# Editing an antibody Fv against a Bacillales Tubby C-terminal domain-containing protein

The starting design was an antibody Fv that sat across strands and loops of a Tubby C-terminal domain-containing protein from Bacillales, using both chains. Every structure and effect on binding described here was computed, not measured.

Target sequence: MQKYTYSPPKVKASTKLVPVIDGQNRAVCSFKRVYNHFFERLADSLLGFDYVVQLDVLSSDGRLRFRGKKLPRWGRTQYEITDCSSNETYRITYKSWQAVAPEFRITSNSGEYSVKKEPMGWAAFYDQGVEAARWKMKTTEMFKTYLEIDDHCPIQEPAFFVCLFQCLFYIGK

Starting design: VH: EVQLVESGGGLIQPGGSLRLSCAASGLTLSDYGMHWVRQAPGKGLEWVSVLRDGDKTYYADSVKGRFTISRNNSKNTLYLQMNSLRAEDTAIYYCARSDDQYIDSWGQGTLVTVSS VL: DIQMTQSPSSVSASVGDRVTITCRASQGIGIFLAWYQQKPGKAPQLLIYAASYLASGVPPRFSGSGSGTDFTLTITSLQPEDFASYYCQQAYYGSQITFGGGTKVEIK

Co-folded model of the target and the binder:
Amino acid sequence: MQKYTYSPPKVKASTKLVPVIDGQNRAVCSFKRVYNHFFERLADSLLGFDYVVQLDVLSSDGRLRFRGKKLPRWGRTQYEITDCSSNETYRITYKSWQAVAPEFRITSNSGEYSVKKEPMGWAAFYDQGVEAARWKMKTTEMFKTYLEIDDHCPIQEPAFFVCLFQCLFYIGK
Amino acid sequence: EVQLVESGGGLIQPGGSLRLSCAASGLTLSDYGMHWVRQAPGKGLEWVSVLRDGDKTYYADSVKGRFTISRNNSKNTLYLQMNSLRAEDTAIYYCARSDDQYIDSWGQGTLVTVSS
Amino acid sequence: DIQMTQSPSSVSASVGDRVTITCRASQGIGIFLAWYQQKPGKAPQLLIYAASYLASGVPPRFSGSGSGTDFTLTITSLQPEDFASYYCQQAYYGSQITFGGGTKVEIK
């Protein structure tokens, strides 16, 4: 079990770069929310700060590693994560539409996965029905966020999970 | 607005003890990494100690075993208990807050002089 | 422990000059480096974080660059309020913070 923590900005629209810290108190990657131009930020503020969703996750050397974004569309919201090192894409769609306990399907060339969030509990990432990673934001600790990745998870990059969970459950919420 | 105000500095003999206080306003101490950083007269910054999330404490080797960092949440106050003081502990002591590994708020400092 | 070596130890400069300060880490720290400015008789203030990101309210004449072990702070047109001491700090280990030795920027 690999453990990571980070503290997202209190202001949801903040574009501050935030480091992700491992169990040895080392900074291992960083992420930030992105607005590509002024009208995106304005429109987002008028629509509750979850209309425009883009997140950039940088590797330790500052290179872009993952990009997550909400896809513009009619109907149910979808998200896409791009692995910027390989150009592999992950499409995230709702498996069930529940405001309190949403469930998502993640599809890519490397596999199919799912995510489910318990009300007031951990969000969990599943590979073949088996929990392989989990994420929780503690509002009582100023949104301190905890990420745990099982050693047998097929995806071991904390940057991927930060991109995924921040898009789905902090920015996109 | 975040404000950190140190107090408790003064003149003390070698081997003595002193407790520094840092009163915080505009923040809840338990939500941040809280540091003591010192600066000897005319010298650079030297990190002393941190109290991190989950009440984890870490110390510079130069003070380990002699200094203790702590807090009182009801008073929103950070402390540094300094025992077995030495001349080389003479410095301005800053209270500082870290957010995500970076110190983003500093107090104005309190002077500790350790002299015979 | 990560050692932070900062140079030069002092710089004499005039208003309008370009000033460059360097910081070297004893091991790779990625982009996890901060710069602090300390004016005479004052507490330090955060200037740059993550090697190149300006802290809130910092004027654009300040810039930072580097990753790994070698980092640079640049002031492109020195102003009177910029005469101060500057410190780098590794932000890679949050429980083993180390500062560079400092660079004093003085009026020529």
């Amino acid at each position: 079990m690999q453990k990571y923590t980070y503290s997202p900005p209190k202001v949801k629209a903040s574009t501050k770069l935030v480091p992700v810290i491992d169990g040895q108190n080392r900074a291992v990657c960083s992420f930030k929310r992105v607005y590509n131009h002024f009208f995106e930020r304005l429109a987002d503020s008028l629509l509750g700060f979850d209309y425009v969703v883009q997140l950039d996750v940088l590797s330790s050397d500052g290179r872009l590693r993952f990009r997550g974004k909400k896809l513009p569309r009619w109907g149910r919201t979808q998200y896409e994560i791009t692995d910027c090192s390989s150009n592999e894409t992950y499409r995230i769609t709702y498996k069930s539409w529940q405001a309190v306990a949403p469930e998502f399907r993640i599809t890519s060339n490397s596999g199919e996965y799912s995510v489910k969030k318990e009300p007031m509990g951990w969000a969990a990432f599943y590979d073949q029905g088996v929990e392989a990673a989990r994420w929780k934001m503690k509002t009582t600790e100023m949104f301190k966020t905890y990420l745990e990745i099982d050693d047998h998870c097929p995806i071991q990059e904390p940057a991927f999970f930060v991109c995924l969970f921040q898009c789905l459950f902090y920015i996109g919420k | 607005e975040v404000q950190l105000v140190e107090s408790g500095g003064g003149l003390i003999q070698p081997g003595g003890s002193l407790r520094l206080s840092c009163a915080a306003s505009g923040l809840t101490l338990s939500d941040y990494g809280m540091h003591w950083v010192r600066q000897a007269p005319g010298k650079g910054l030297e990190w002393v100690s941190v109290l991190r999330d989950g009440d984890k404490t870490y110390y510079a080797d130069s003070v380990k075993g002699r200094f203790t960092i702590s807090r009182n949440n009801s008073k929103n106050t950070l402390y540094l208990q300094m025992n077995s003081l030495r001349a080389e502990d003479t410095a301005i002591y800053y209270c500082a807050r870290s957010d995500d590994q970076y110190i983003d708020s500093w107090g104005q400092g309190t002077l500790v002089t350790v002299s015979s | 422990d990560i050692q932070m070596t900062q140079s030069p130890s002092s710089v004499s400069a005039s208003v309008g000059d370009r000033v460059t300060i360097t910081c070297r880490a004893s091991q790779g720290i990625g982009i996890f480096l901060a710069w602090y400015q300390q004016k005479p008789g004052k507490a330090p203030q955060l200037l740059i974080y993550a090697a190149s990101y300006l802290a809130s309210g910092v004027p654009p004449r300040f810039s930072g660059s580097g990753s790994g072990t070698d980092f640079t702070l640049t002031i492109t047109s020195l102003q009177p309020e910029d005469f101060a001491s500057y410190y780098c700090q590794q932000a890679y280990y949050g429980s083993q913070i180390t500062f560079g030795g400092g660079t004093k920027v003085e009026i020529k």

Numbering is sequential along each chain, and binder residues are marked heavy or light. Light Phe32 rested on target Pro19, Ala27, Cys29 and Ser60, while light Ile31, Tyr92 and Gly94 made backbone hydrogen bonds to target Ser60, Ala27 and Asn25, respectively. Heavy CDR3 lay over target Pro19 and Ile21, and heavy Asp53 formed a salt bridge with target Lys144.

## 1. Heavy 53 and light 32

The first mutant changed heavy aspartate 53 to tyrosine and light phenylalanine 32 to isoleucine. The modelled interface deteriorated sharply, and both edits were dropped. No reliable pose emerged. Removing the charge facing target Lys144 or the ring over target Ala27 and Cys29 could have contributed, but the edits were not separated.

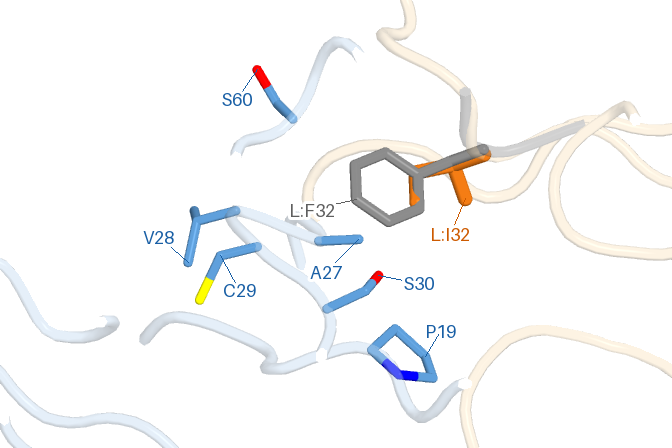
Light phenylalanine 32 (gray) to isoleucine (orange), overlaid on the earlier pose near target Pro19, Ala27, Cys29 and Ser60 (blue). In every panel, a dashed line is a polar contact in that particular model; the discussion ignores those that don't recur across predictions.

## 2. Light 55 and 94

With light alanine 55 to glutamate and light glycine 94 to valine, the modelled interface improved, making this the parent sequence for further edits. Light Glu55 formed a salt bridge with target Lys16, while heavy Asp99 lost its own. Light Val94 kept the backbone bond and added packing against target Ile21 and Asn25, which glycine had no side chain to supply. Either edit could explain the gain.

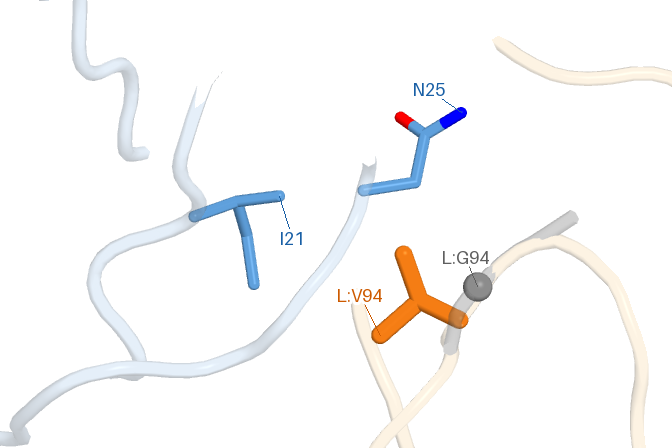
Light glycine 94 to valine, with target Ile21 and Asn25.

## 3. Heavy 101 and light 50

Heavy glutamine 101 to valine with light alanine 50 to phenylalanine left the modelled interface about level, so neither was kept. Heavy Val101 touched target Pro19 as glutamine had. Light Phe50 covered target Leu17, Pro19 and Ser30, where alanine had only grazed Leu17, yet there was no net benefit.

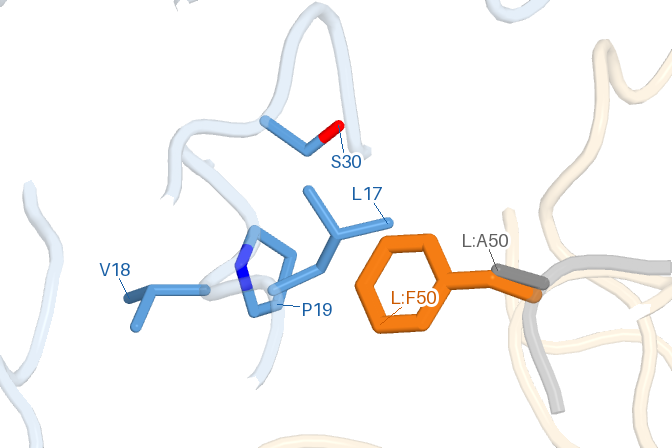
Light alanine 50 to phenylalanine, with target Leu17, Pro19 and Ser30.

## 4. Light 30, 31 and 32

This mutant combined light glycine 30 to asparagine, isoleucine 31 to tryptophan and phenylalanine 32 to tyrosine. The modelled interface deteriorated badly, and the parent sequence stayed. The original loop fitted against target Ser60 through Gly62. Larger side chains may have crowded it, though there was no dependable pose to check.

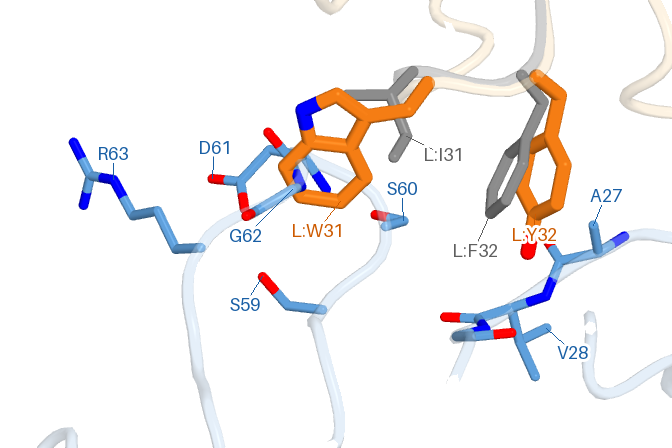
Light isoleucine 31 to tryptophan and phenylalanine 32 to tyrosine, overlaid on the earlier pose near target Cys29, Ser60 and Asp61.

## 5. Heavy 32, light 32 and 49

Heavy tyrosine 32 to isoleucine came with light phenylalanine 32 to isoleucine and light tyrosine 49 to asparagine. The modelled interface deteriorated steeply, and the edits were discarded. The old rings had lain against target Lys10, the Cys29 patch and Lys16, respectively, and the mutant could not be placed confidently. All three such mutants had replaced light Phe32, suggesting, without isolating, a need for its plain aromatic ring.

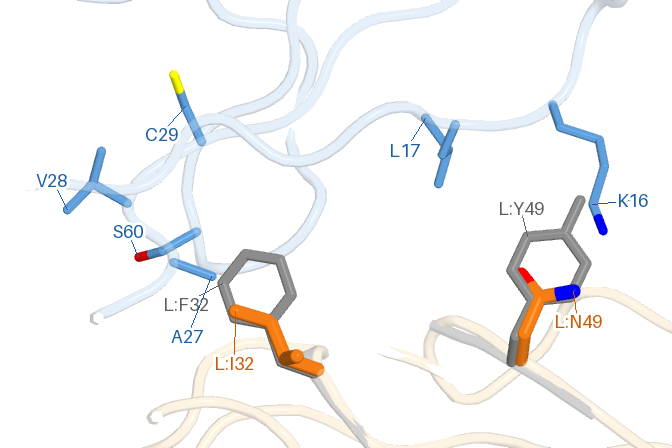
Light phenylalanine 32 to isoleucine and tyrosine 49 to asparagine, overlaid on the earlier pose near target Lys16, Ala27 and Cys29.

## 6. Heavy 52 and light 31

After heavy arginine 52 to phenylalanine and light isoleucine 31 to phenylalanine, the modelled interface deteriorated, leaving the parent sequence in place. Heavy Phe52 reached target Asn25, where arginine had no stable contact. Light Phe31 retained isoleucine's contacts and spread onto target Leu17, Ser30 and Leu58. These added contacts did not explain the decline.

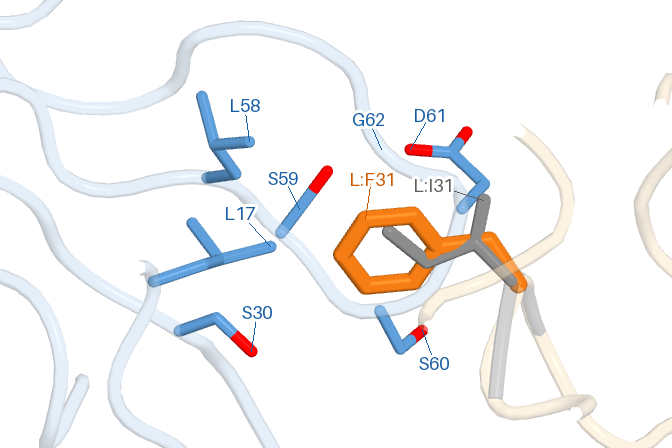
Light isoleucine 31 to phenylalanine, with target Leu17, Ser30, Leu58 and Ser60.

## 7. Heavy 101, light 49 and 94

The edits were heavy glutamine 101 to leucine, light tyrosine 49 to glutamine and light valine 94 to serine. The modelled interface hardly changed, and the mutant was set aside. Heavy Leu101 gained target Ile21, while light Ser94 gave it up and added a hydrogen bond to the target Asn25 backbone. Light Gln49 only brushed target Lys16, and light Glu55 lost its salt bridge. Gains and losses may have cancelled.

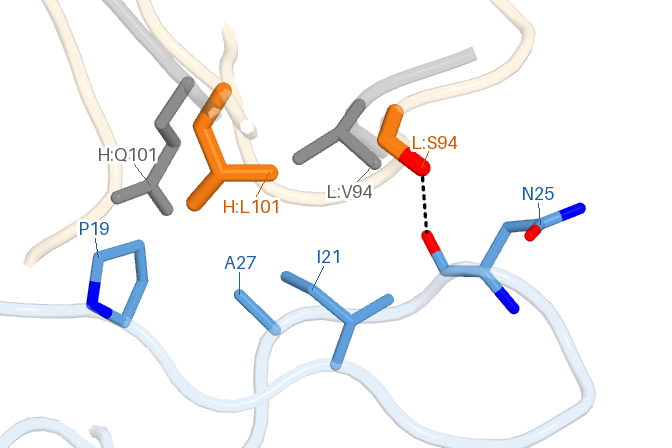
Light valine 94 to serine and heavy glutamine 101 to leucine, with target Pro19, Ile21 and Asn25.

## 8. Light 93 and 95

Light tyrosine 93 to isoleucine and serine 95 to aspartate made little difference to the modelled interface and were not adopted. Light Ile93 lost most of the ring's contact with target Arg26, perhaps offsetting a new hydrogen bond from light Asp95 to target Asn25.

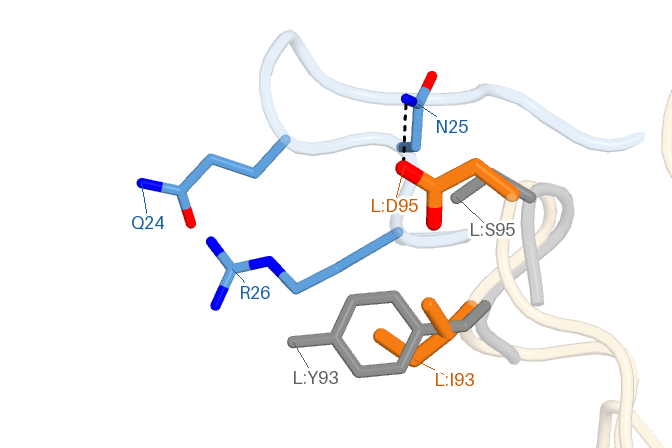
Light tyrosine 93 to isoleucine and serine 95 to aspartate, with target Asn25 and Arg26.

## 9. Heavy 101

Heavy glutamine 101 to leucine, made alone, improved the modelled interface and entered the parent sequence. Glutamine had rested on target Pro19, whereas leucine also reached target Ile21 and Ala27, although heavy Asp100 lost a hydrogen bond to target Ser7. This nonpolar patch probably suited a hydrophobic side chain with enough reach, since the shorter valine in mutant 3 had touched only the proline.

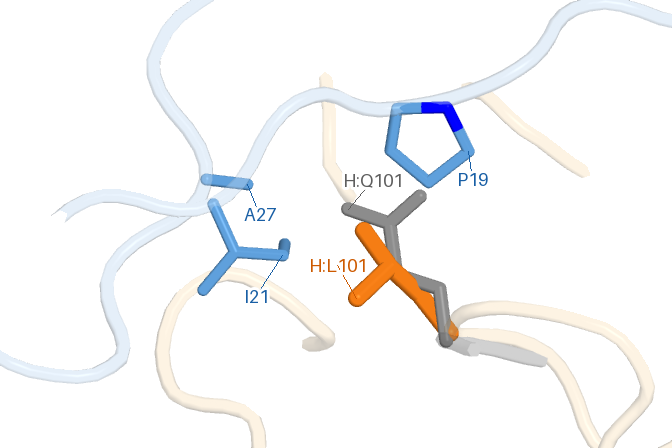
Heavy glutamine 101 to leucine, with target Pro19, Ile21 and Ala27.

## 10. Heavy 31 and 100, light 31

Next came heavy aspartate 31 to isoleucine, heavy aspartate 100 to glutamine and light isoleucine 31 to phenylalanine. The modelled interface improved, and all three were carried forward.

Heavy Ile31 kept target Met142 and engaged target Lys10 through packing and a backbone hydrogen bond. Heavy Gln100 stayed on target Pro19, adding target Val18 and a hydrogen bond to the Ser7 backbone. Neutral side chains may have suited these partly nonpolar surroundings better than carboxylates, which are costly to strip of water. Light Phe31 again reached target Leu17, Ser30 and Leu58, but it had also appeared in the poorer mutant 6, so its own contribution remained uncertain.

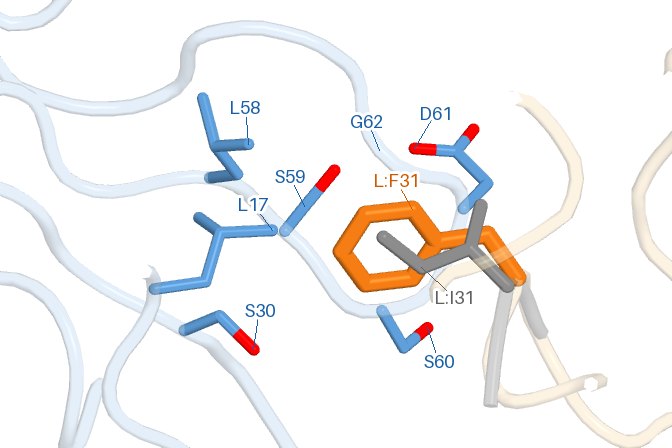
Light isoleucine 31 to phenylalanine, with target Leu17, Ser30 and Leu58 through Gly62.

## 11. Light 95

With light serine 95 to aspartate alone, the modelled interface held about steady, so serine stayed. Aspartate kept the packing on target Asn25 and added a hydrogen bond, which may merely have replaced bonds to water.

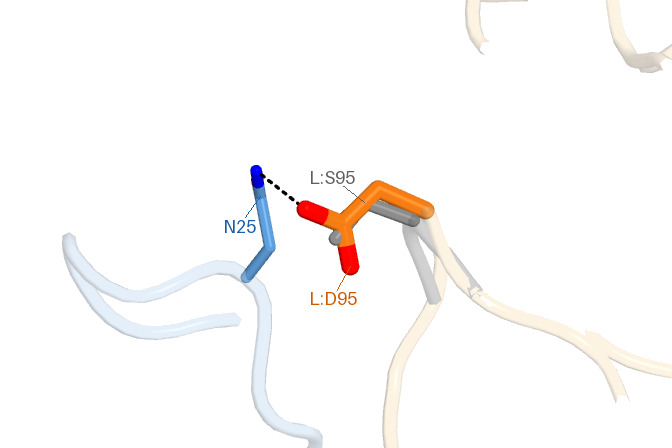
Light serine 95 to aspartate, with target Asn25.

## 12. Heavy 54 and light 93

Pairing heavy glycine 54 to leucine with light tyrosine 93 to arginine left the modelled interface much the same, and neither edit was retained. Heavy Leu54 found a new contact with target Glu141, while light Arg93 only skimmed target Asn25 and Arg26, where tyrosine had packed.

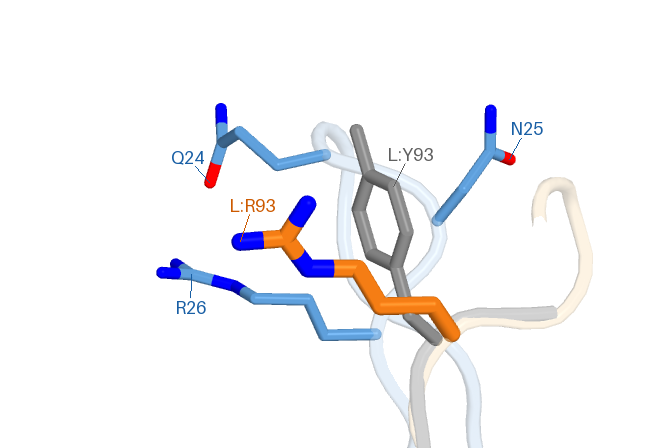
Light tyrosine 93 to arginine, with target Gln24, Asn25 and Arg26.

## 13. Heavy 31 and 32, light 30

This mutant carried heavy isoleucine 31 to phenylalanine, heavy tyrosine 32 to glutamate and light glycine 30 to tyrosine. The modelled interface deteriorated greatly, and the parent sequence stood. Heavy Phe31 left target Lys10 and lay along target Thr140 through Met142. Heavy Glu32 traded packing on target Lys10 for a salt bridge, and light Tyr30 settled against target Ser60.

Elsewhere, heavy Gln100 lost its bond to target Ser7, and light Phe31 lost target Ser30. The new contacts may have come at the expense of the wider fit.

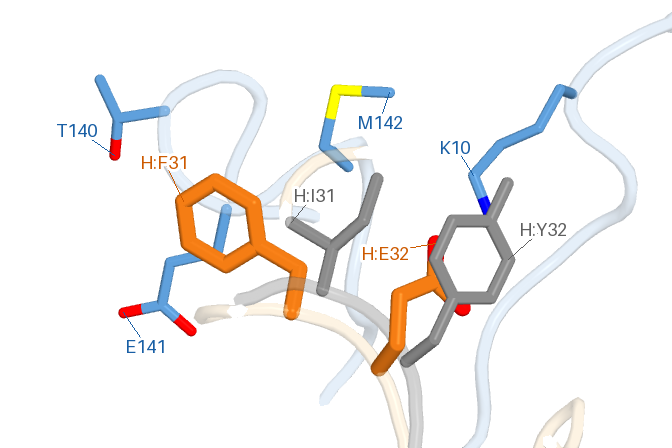
Heavy isoleucine 31 to phenylalanine and tyrosine 32 to glutamate, with the old binder overlaid on the new pose near target Lys10 and Thr140 through Met142.

## 14. Light 93

On its own, light tyrosine 93 to arginine left the modelled interface essentially unchanged and was not kept. Arginine lay against target Arg26 but lost target Asn25, suggesting that the ring was dispensable.

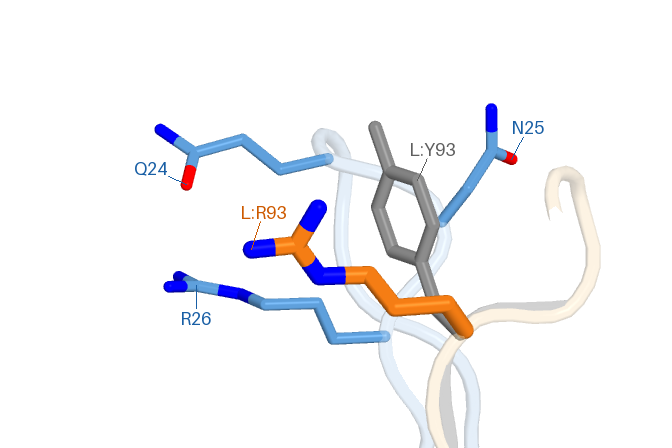
Light tyrosine 93 to arginine, beside target Gln24 through Arg26.

## 15. Heavy 53

Heavy aspartate 53 to glutamate had little effect on the modelled interface, and aspartate stayed. The longer side chain lost the salt bridge to target Lys144 and found no lasting partner. That bridge therefore seemed to contribute little, making its loss an unlikely explanation for mutant 1.

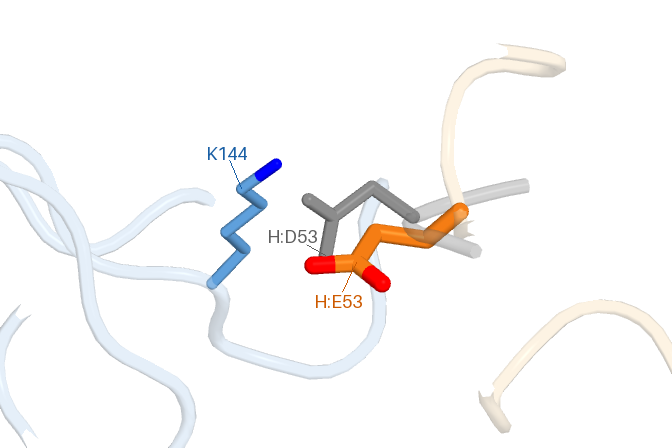
Heavy aspartate 53 to glutamate, with target Lys144.

## The final design and what the target favored

Mutant 10 was the best overall, with a confidently predicted interface much improved over the start. It carried heavy Ile31, Gln100 and Leu101 with light Phe31, Glu55 and Val94.

Final design: VH: EVQLVESGGGLIQPGGSLRLSCAASGLTLSIYGMHWVRQAPGKGLEWVSVLRDGDKTYYADSVKGRFTISRNNSKNTLYLQMNSLRAEDTAIYYCARSDQLYIDSWGQGTLVTVSS VL: DIQMTQSPSSVSASVGDRVTITCRASQGIGFFLAWYQQKPGKAPQLLIYAASYLESGVPPRFSGSGSGTDFTLTITSLQPEDFASYYCQQAYYVSQITFGGGTKVEIK

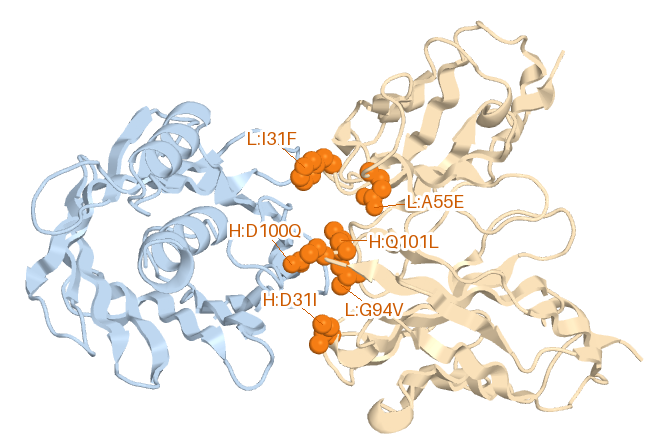
The final complex, with the target pale blue, the binder pale orange and side chains that differ from the start as orange spheres.

The predictions favored hydrophobic side chains around target Pro19 and Ile21, supplied by heavy Leu101 and light Val94. That leucine was the only edit shown to help alone, although it kept just its proline contact in the final model. The light chain also carried the interface through Phe32 and backbone hydrogen bonds from positions 31, 92 and 94. Aliphatic heavy Ile31, neutral polar heavy Gln100 and aromatic light Phe31 were favored as a group.

Individual salt bridges appeared less important, and the one from light Glu55 was absent from the final model. Heavy 53 tolerated glutamate, and light 93 and 95 accepted substitutions without benefit. On the evidence of combined edits, the predictions argued against replacing light Phe32, enlarging light Gly30 or removing the ring of heavy Tyr32 from target Lys10.